The target is a DUF3764 domain-containing protein from Pseudomonadota.

Target sequence: MKLIMNFEVSKGYETWKKAFLANEPMRQRHNINLLAYGHADDNENNVYSVIEIPAMEVMQDMLKDPDMVTLRENAGVILETQSMIKLVE

Starting nanobody, numbered sequentially along the chain like the target: QVQLQESGGGLVQPGGSLRLSCAASGDISSFNSLGWYRQSPGKQRELVATIFSGGIIDHVYSVKGRFTISRENAKNAWYLQMNSLKPEDTGVYYCHARTFSKTNSWGQGTQVTVSS

Predicted structure:
Amino acid sequence: MKLIMNFEVSKGYETWKKAFLANEPMRQRHNINLLAYGHADDNENNVYSVIEIPAMEVMQDMLKDPDMVTLRENAGVILETQSMIKLVE
Amino acid sequence: QVQLQESGGGLVQPGGSLRLSCAASGDISSFNSLGWYRQSPGKQRELVATIFSGGIIDHVYSVKGRFTISRENAKNAWYLQMNSLKPEDTGVYYCHARTFSKTNSWGQGTQVTVSS
């Protein structure tokens, strides 16, 4: 299944991007496939990513990691702006 | 714009429990996320817990295993069950909702005080 993630960042896009790309080993361990990422053309702080996961439980399992909230805050994610959209093909 | 109203705050001893409720003035099925945030004096507001559309739950590490977020769509409400309360849980608790169109709504806040 495919998920669209959207959020705003407060520490700049490049700070977020560096942290996001460094987290690829975690995605590989959970069989999470990164399909796309970037920021909106008209707002560099409006970030999107598209991931493919085997099941929703995989996403829940990754989010149970004790440091995932802190990791997102350190990357500059403004937590109250987060959206998660499940695509239905 | 939907209006949000918290209830269930108060004074409780360490180790005690409280249940916070957020009542929305309209249908919450259009929300992408429903959450609880807290703020201590002199500190920034922090996430406590969020339910995303599809049922994915996010908790700040310090409340994991102690706090449980839940929702009742039929009542346009969601809840925070707070167990094993500690003095560091003291603060003003705000409910929060975000629509798929990226509109944020915040409650007025309810005080939670954990002290002997």

All structures and outcomes here are computational predictions, not measurements of binding.

## Round 1: positions 59, 100 and 102

The first variant had isoleucine in place of His59 in CDR2 and, in CDR3, tyrosine in place of Phe100 and arginine in place of Lys102. It outperformed the starting nanobody in silico and became the parent.

Position 59 still only grazed the target's Val69, and Tyr100 kept an aromatic ring against the target's Ile85. Lys102 had hydrogen-bonded to the target's Asn6 and Tyr48, whereas Arg102 bonded only to Tyr48. These contacts do not explain the gain or single out a mutation.

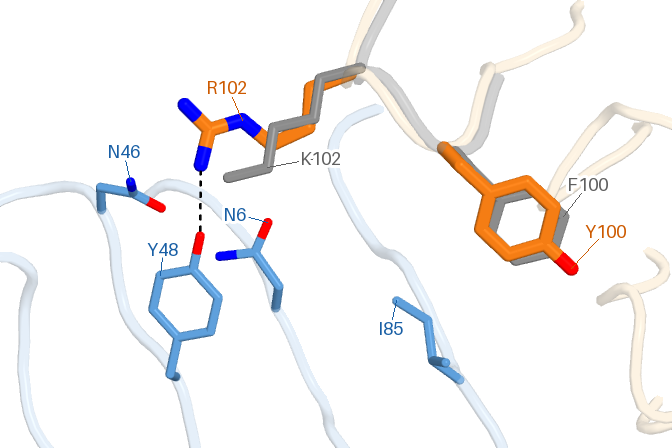
Arginine in place of Lys102 and tyrosine in place of Phe100, with old side chains gray, new ones orange, and target Asn6, Asn46, Tyr48 and Ile85 blue. In every panel, a dashed line is a polar contact in that particular model; the text follows the consensus of the predictions, so the two can differ.

## Round 2: positions 32, 96 and 98

With proline in place of Asn32 in CDR1, plus arginine in place of His96 and lysine in place of Arg98 in CDR3, predicted affinity fell sharply. The complex could not be modelled reliably, and the parent stayed.

Asn32 had rested against the target's Ser83 and hydrogen-bonded to its Met84 backbone, a bond proline cannot donate. His96 had lain against the target's Glu80, and Arg98 had bonded to its Thr81 backbone. Any of these changes could have been responsible.

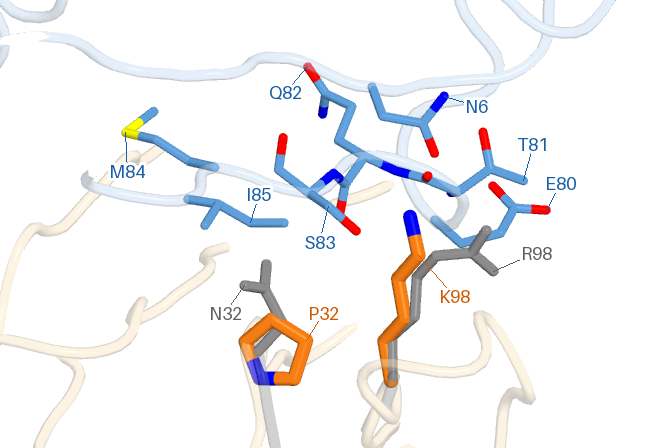
Lysine in place of Arg98 and proline in place of Asn32, overlaid on the parent's pose beside target Glu80 through Ile85.

## Round 3: position 57

Threonine in place of Ile57 in CDR2 came out behind in the prediction and was dropped.

Thr57 kept the backbone hydrogen bond to the target's Gln60 and added one from its side chain. Contacts also formed elsewhere, including a bond from binder Asp58 to target Gln82. However, the nanobody's Tyr37 lost its bond to the target's Glu80 backbone, Ile56 left target Gln60, and Tyr61 left target Pro66. Those losses may have outweighed the additions.

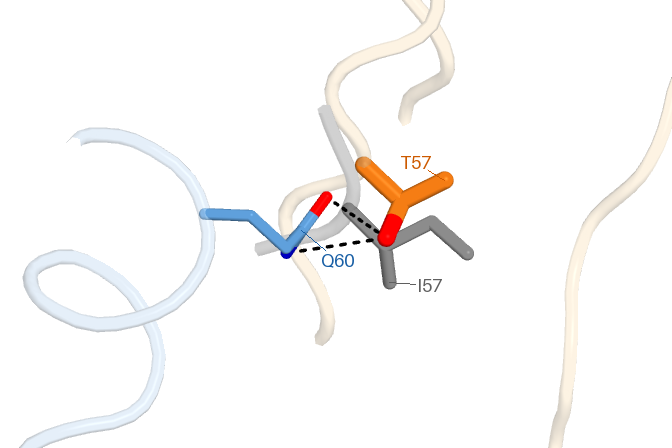
Threonine in place of Ile57, with the target's Gln60.

## Round 4: position 57

Asparagine in place of Ile57 underperformed the parent in silico and was discarded.

The bond to the target's Gln60 survived, as expected for one made through the binder's backbone. The contacts leave the decline unexplained.

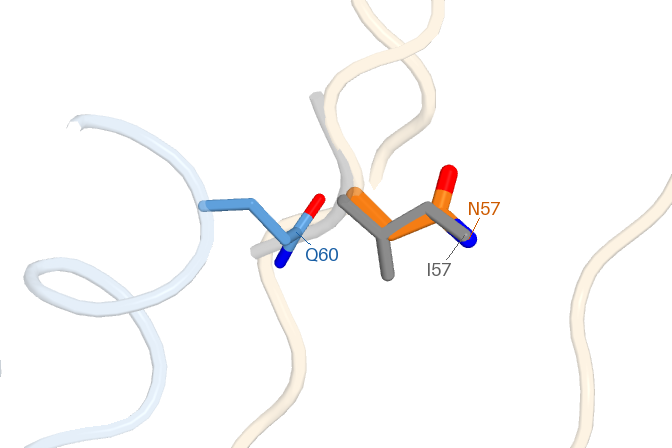
Asparagine in place of Ile57, with the target's Gln60.

## Round 5: position 30

Arginine in place of Ser30 in CDR1 left predicted affinity about the same, so the parent was retained.

Neither side chain made lasting contact with the target. A salt bridge appeared between binder Arg98 and target Glu8, without a clear benefit.

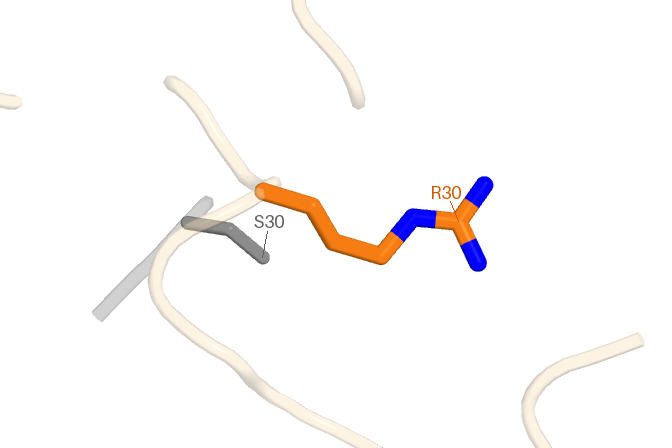
Arginine in place of Ser30, with no target residue near enough to draw.

## Round 6: positions 56, 57 and 104

This round combined valine in place of Ile56 and glutamate in place of Ile57 in CDR2 with serine in place of Asn104 in CDR3. The modelled interface improved, and all three were carried forward.

Val56 kept isoleucine's contacts with the target's Met56, Met59, Gln60 and Met84 and added Leu63, suggesting that a smaller branched side chain fitted this largely greasy patch well. Glu57 preserved the backbone bond to target Gln60, position 104 still just brushed target Glu80, and binder Arg102 gained a bond to target Asn6. The credit cannot be divided, but position 57 evidently did not have to be hydrophobic.

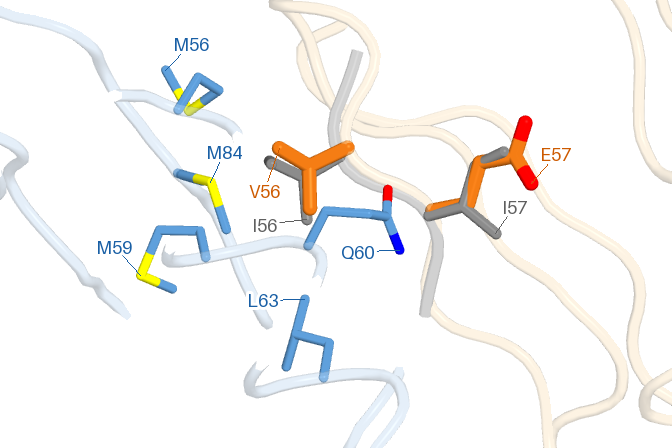
Valine in place of Ile56 and glutamate in place of Ile57, with target Met56, Met59, Gln60, Leu63 and Met84.

## Round 7: positions 52, 98 and 104

Glutamate in place of Phe52 in CDR2, lysine in place of Arg98 and aspartate in place of Ser104 together put the variant far behind in the prediction. No dependable binding mode emerged, and the parent stood.

Phe52 had covered the target's Gln82 and Met84, where a charge would be costly to bury. Aspartate may have been repelled by the target's nearby Glu80, and lysine lacks the guanidinium group Arg98 brought to target Thr81. Each is a plausible cause.

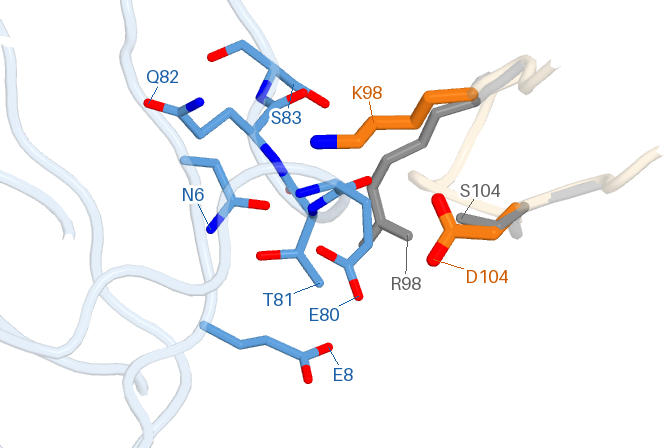
Lysine in place of Arg98 and aspartate in place of Ser104, overlaid on the parent's pose near target Glu8, Glu80 and Thr81.

## Round 8: position 30

Arginine in place of Ser30, now on the newer parent, performed about equally in silico and was not adopted.

Position 30 again had no persistent partner on the target, which probably explains its indifference to a long, charged side chain.

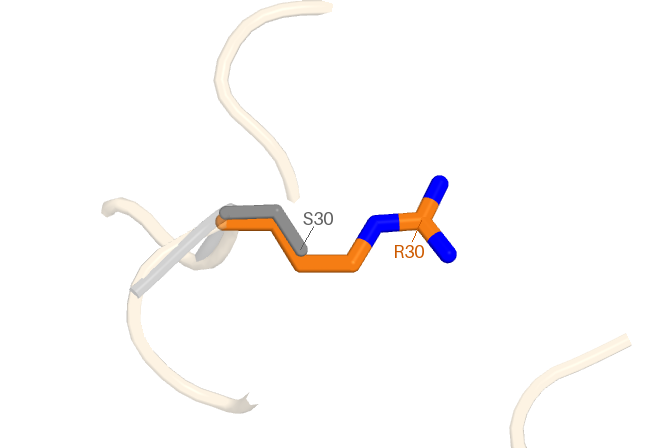
Arginine in place of Ser30, with no target residue within drawing range.

## Round 9: position 54

With valine in place of Gly54 in CDR2, predicted affinity rose, and this variant became the parent.

Glycine, having no side chain, had only skimmed the target's Met56. Valine nestled against both Met56 and Met84, probably burying more hydrophobic surface. Binder Asp58 also gained contact with target Leu63, and binder Arg102 with target Asn46, while the nanobody's Lys64 lost its bond to the backbone of the target's Lys64. Here the gain belonged to one mutation.

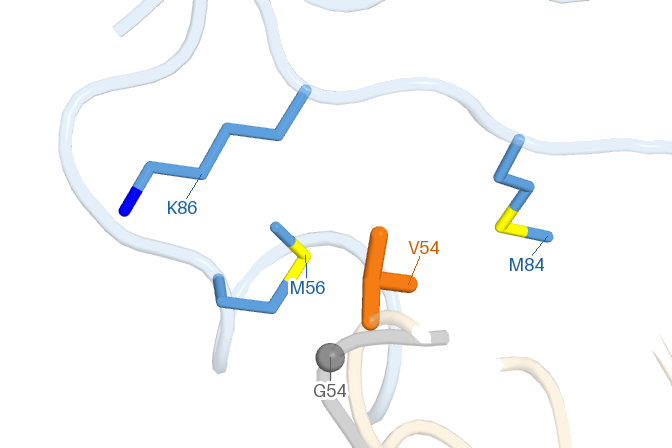
Valine in place of Gly54, with target Met56, Met84 and Lys86.

## Round 10: position 100

The modelled interface deteriorated with leucine in place of Tyr100 in CDR3, so tyrosine stayed.

Both residues lay against the target's Ile85, so the contacts alone do not explain the difference. A broad aromatic ring may cover this strand residue better than leucine can.

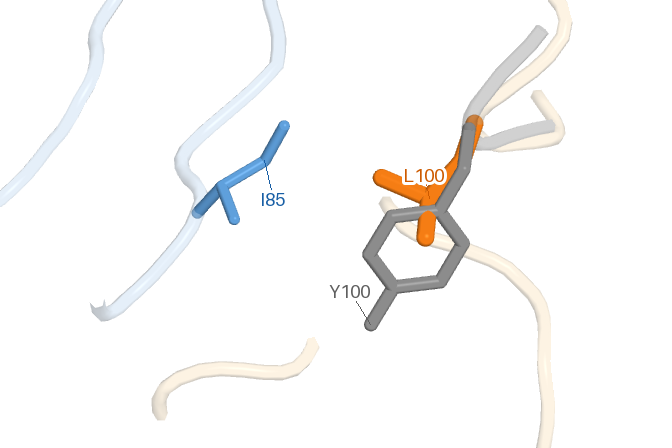
Leucine in place of Tyr100, with the target's Ile85.

## Round 11: positions 56, 57 and 98

Alanine in place of Val56, glycine in place of Glu57 and leucine in place of Arg98 lowered predicted affinity greatly. None was kept.

The nanobody shifted on the target. Positions 56 and 57 disengaged, and binder Ile59 moved against target Met56, Met59 and Gln60. Leu98 touched target Thr81 and Ser83 but could not reproduce the parent's salt bridge to Glu8 or bond to the Thr81 backbone. Binder Asp58 also lost its salt bridge to target Arg72, and His96 its bond to the target's Glu80 backbone. The new packing apparently could not compensate.

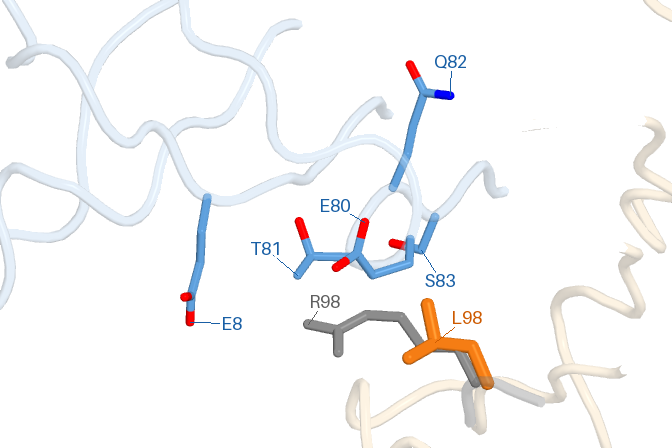
Leucine in place of Arg98, with target Glu8 and Glu80 through Ser83.

## Round 12: positions 54, 57 and 58

A CDR2 with glycine in place of Val54, proline in place of Glu57 and leucine in place of Asp58 underperformed badly in silico. Its placement on the target was uncertain, and it was set aside.

Glycine undid the favorable mutation of round 9. Proline lacks a backbone NH and may have disrupted the bond to target Gln60, while leucine cannot form Asp58's salt bridge with target Arg72.

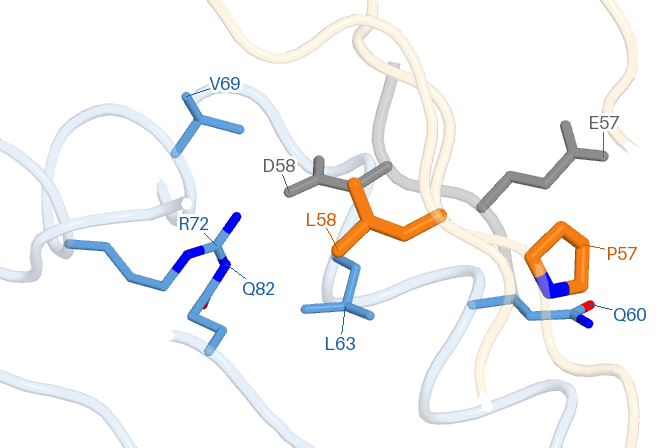
Leucine in place of Asp58 and proline in place of Glu57, with target Gln60, Leu63 and Arg72.

## Round 13: positions 55, 57 and 102

Predicted affinity decreased steeply with arginine in place of Gly55 and aspartate in place of Glu57 in CDR2, plus tyrosine in place of Arg102. No credible complex formed in the model, and the parent remained.

In the parent, Arg102 hydrogen-bonded to the target's Asn6 and Asn46 and paired with its Glu8, an ionic link tyrosine cannot make. Gly55 sat at the fringe of target Gln60 and may have allowed a turn that other residues would strain. Aspartate's effect could not be separated.

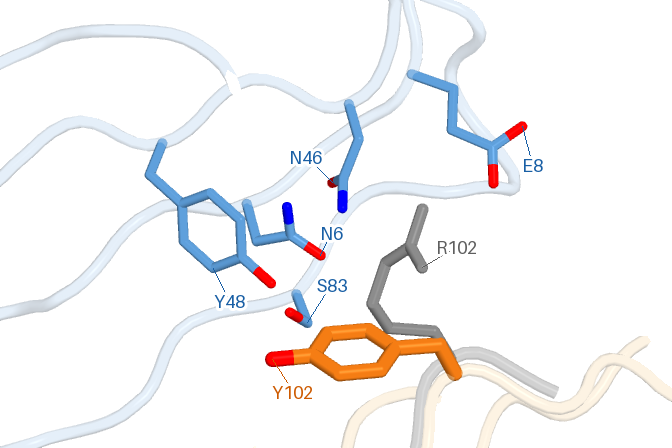
Tyrosine in place of Arg102, overlaid on the parent's pose near target Asn6, Glu8, Asn46 and Tyr48.

## Round 14: positions 54, 55 and 102

The next variant carried phenylalanine in place of Val54, leucine in place of Gly55 and phenylalanine in place of Arg102. It came out far behind in the prediction, with no trustworthy geometry, and was dropped.

Phe102 offered neither charge nor side-chain hydrogen bonds to the target's polar strand residues, and bulk at 54 and 55 may have crowded the loop near target Met56. As in round 13, Gly55 and Arg102 were lost together, so their importance could not be told apart.

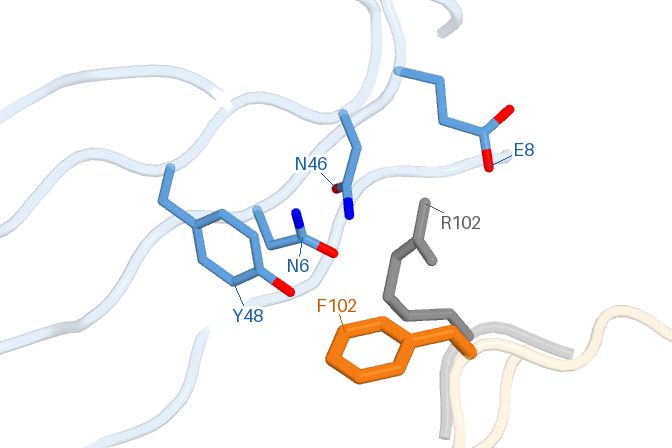
Phenylalanine in place of Arg102, overlaid on the parent's pose near target Asn6, Glu8, Asn46 and Tyr48.

## Round 15: positions 54, 56 and 58

With leucine in place of Val54, isoleucine in place of Val56 and glycine in place of Asp58, the modelled interface deteriorated severely. The orientation was too uncertain to interpret, and the parent was kept.

Both enlarged side chains would have had to share the surface at target Met56 and Met84. Earlier parents had accommodated Ile56, though beside Gly54. Crowding is therefore possible, as is a penalty for losing Asp58's contacts with target Leu63 and Arg72.

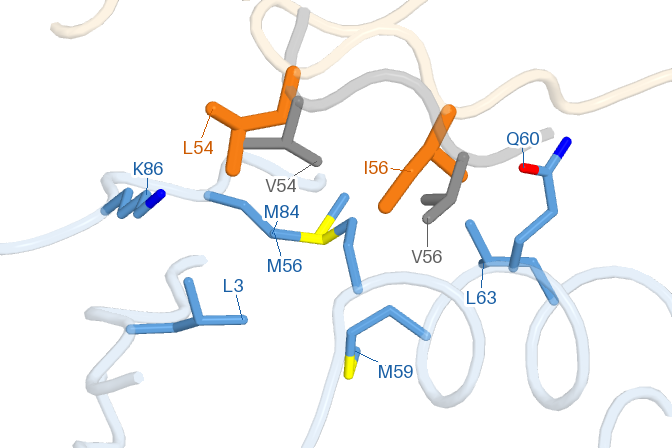
Isoleucine in place of Val56 and leucine in place of Val54, with target Met56, Met59, Leu63 and Met84.

## Round 16: positions 53, 56 and 98

Alanine in place of Ser53 in CDR2, isoleucine in place of Val56 and lysine in place of Arg98 sent predicted affinity down sharply, leaving the parent unchanged.

Ala53 lost serine's faint contact with target Met84. Ile56 touched the target's Met56, Met59 and Met84 but missed Gln60 and Leu63. Lys98 stayed beside target Thr81 without the backbone bond or the Glu8 salt bridge, suggesting that charge alone did not replace arginine. Binder Asp58, His96 and Arg102 also lost contacts. Lys98 always accompanied large declines, but was never tested alone.

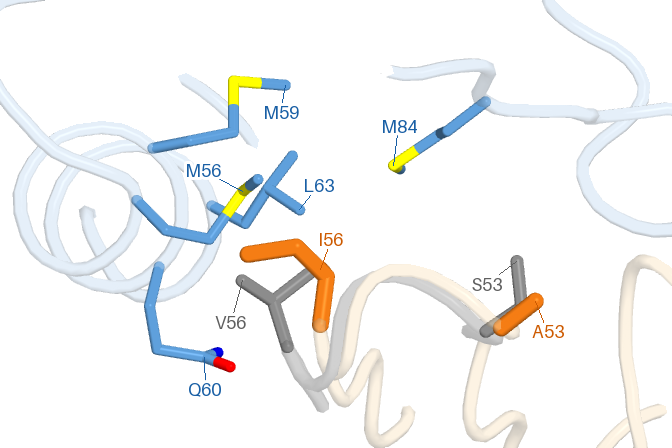
Isoleucine in place of Val56 and alanine in place of Ser53, with target Met56, Gln60, Leu63 and Met84.

## What the predictions favor

The best design came from round 9 and far outperformed the starting nanobody in silico, with a confidently modelled interface. It carried the new residues Val54, Val56, Glu57, Ile59, Tyr100, Arg102 and Ser104.

Final sequence: QVQLQESGGGLVQPGGSLRLSCAASGDISSFNSLGWYRQSPGKQRELVATIFSVGVEDIVYSVKGRFTISRENAKNAWYLQMNSLKPEDTGVYYCHARTYSRTSSWGQGTQVTVSS

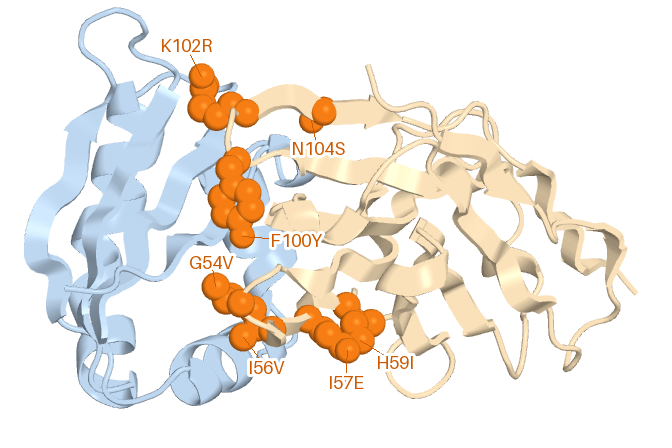
The final complex, with the target pale blue, the nanobody pale orange and side chains that differ from the start as orange spheres.

The predictions favor compact hydrophobic side chains at binder positions 54 and 56, beside Phe52, covering the patch around the target's Met56, Leu63 and Met84. They also favor an aromatic ring at 100 against target Ile85. Val54 and Tyr100 have the most direct support, from single mutations.

Around this packing, the favored design places Asp58 against target Arg72, Arg98 against target Glu8 and Thr81, and Arg102 against target Asn6, Glu8 and Asn46. Binder Asn32 bonds to the target's Met84 backbone, position 57 uses its own backbone to hold target Gln60, and binder Tyr37, His96 and Trp106 surround target Glu80.

The predictions argue against threonine or asparagine at 57 and leucine at 100, and offer no gain from arginine at 30. More tentatively, since these changes came in groups, they disfavor replacing Asp58, Arg98 or Arg102, putting proline at 32 or 57, charging position 52, or crowding positions 54 to 56.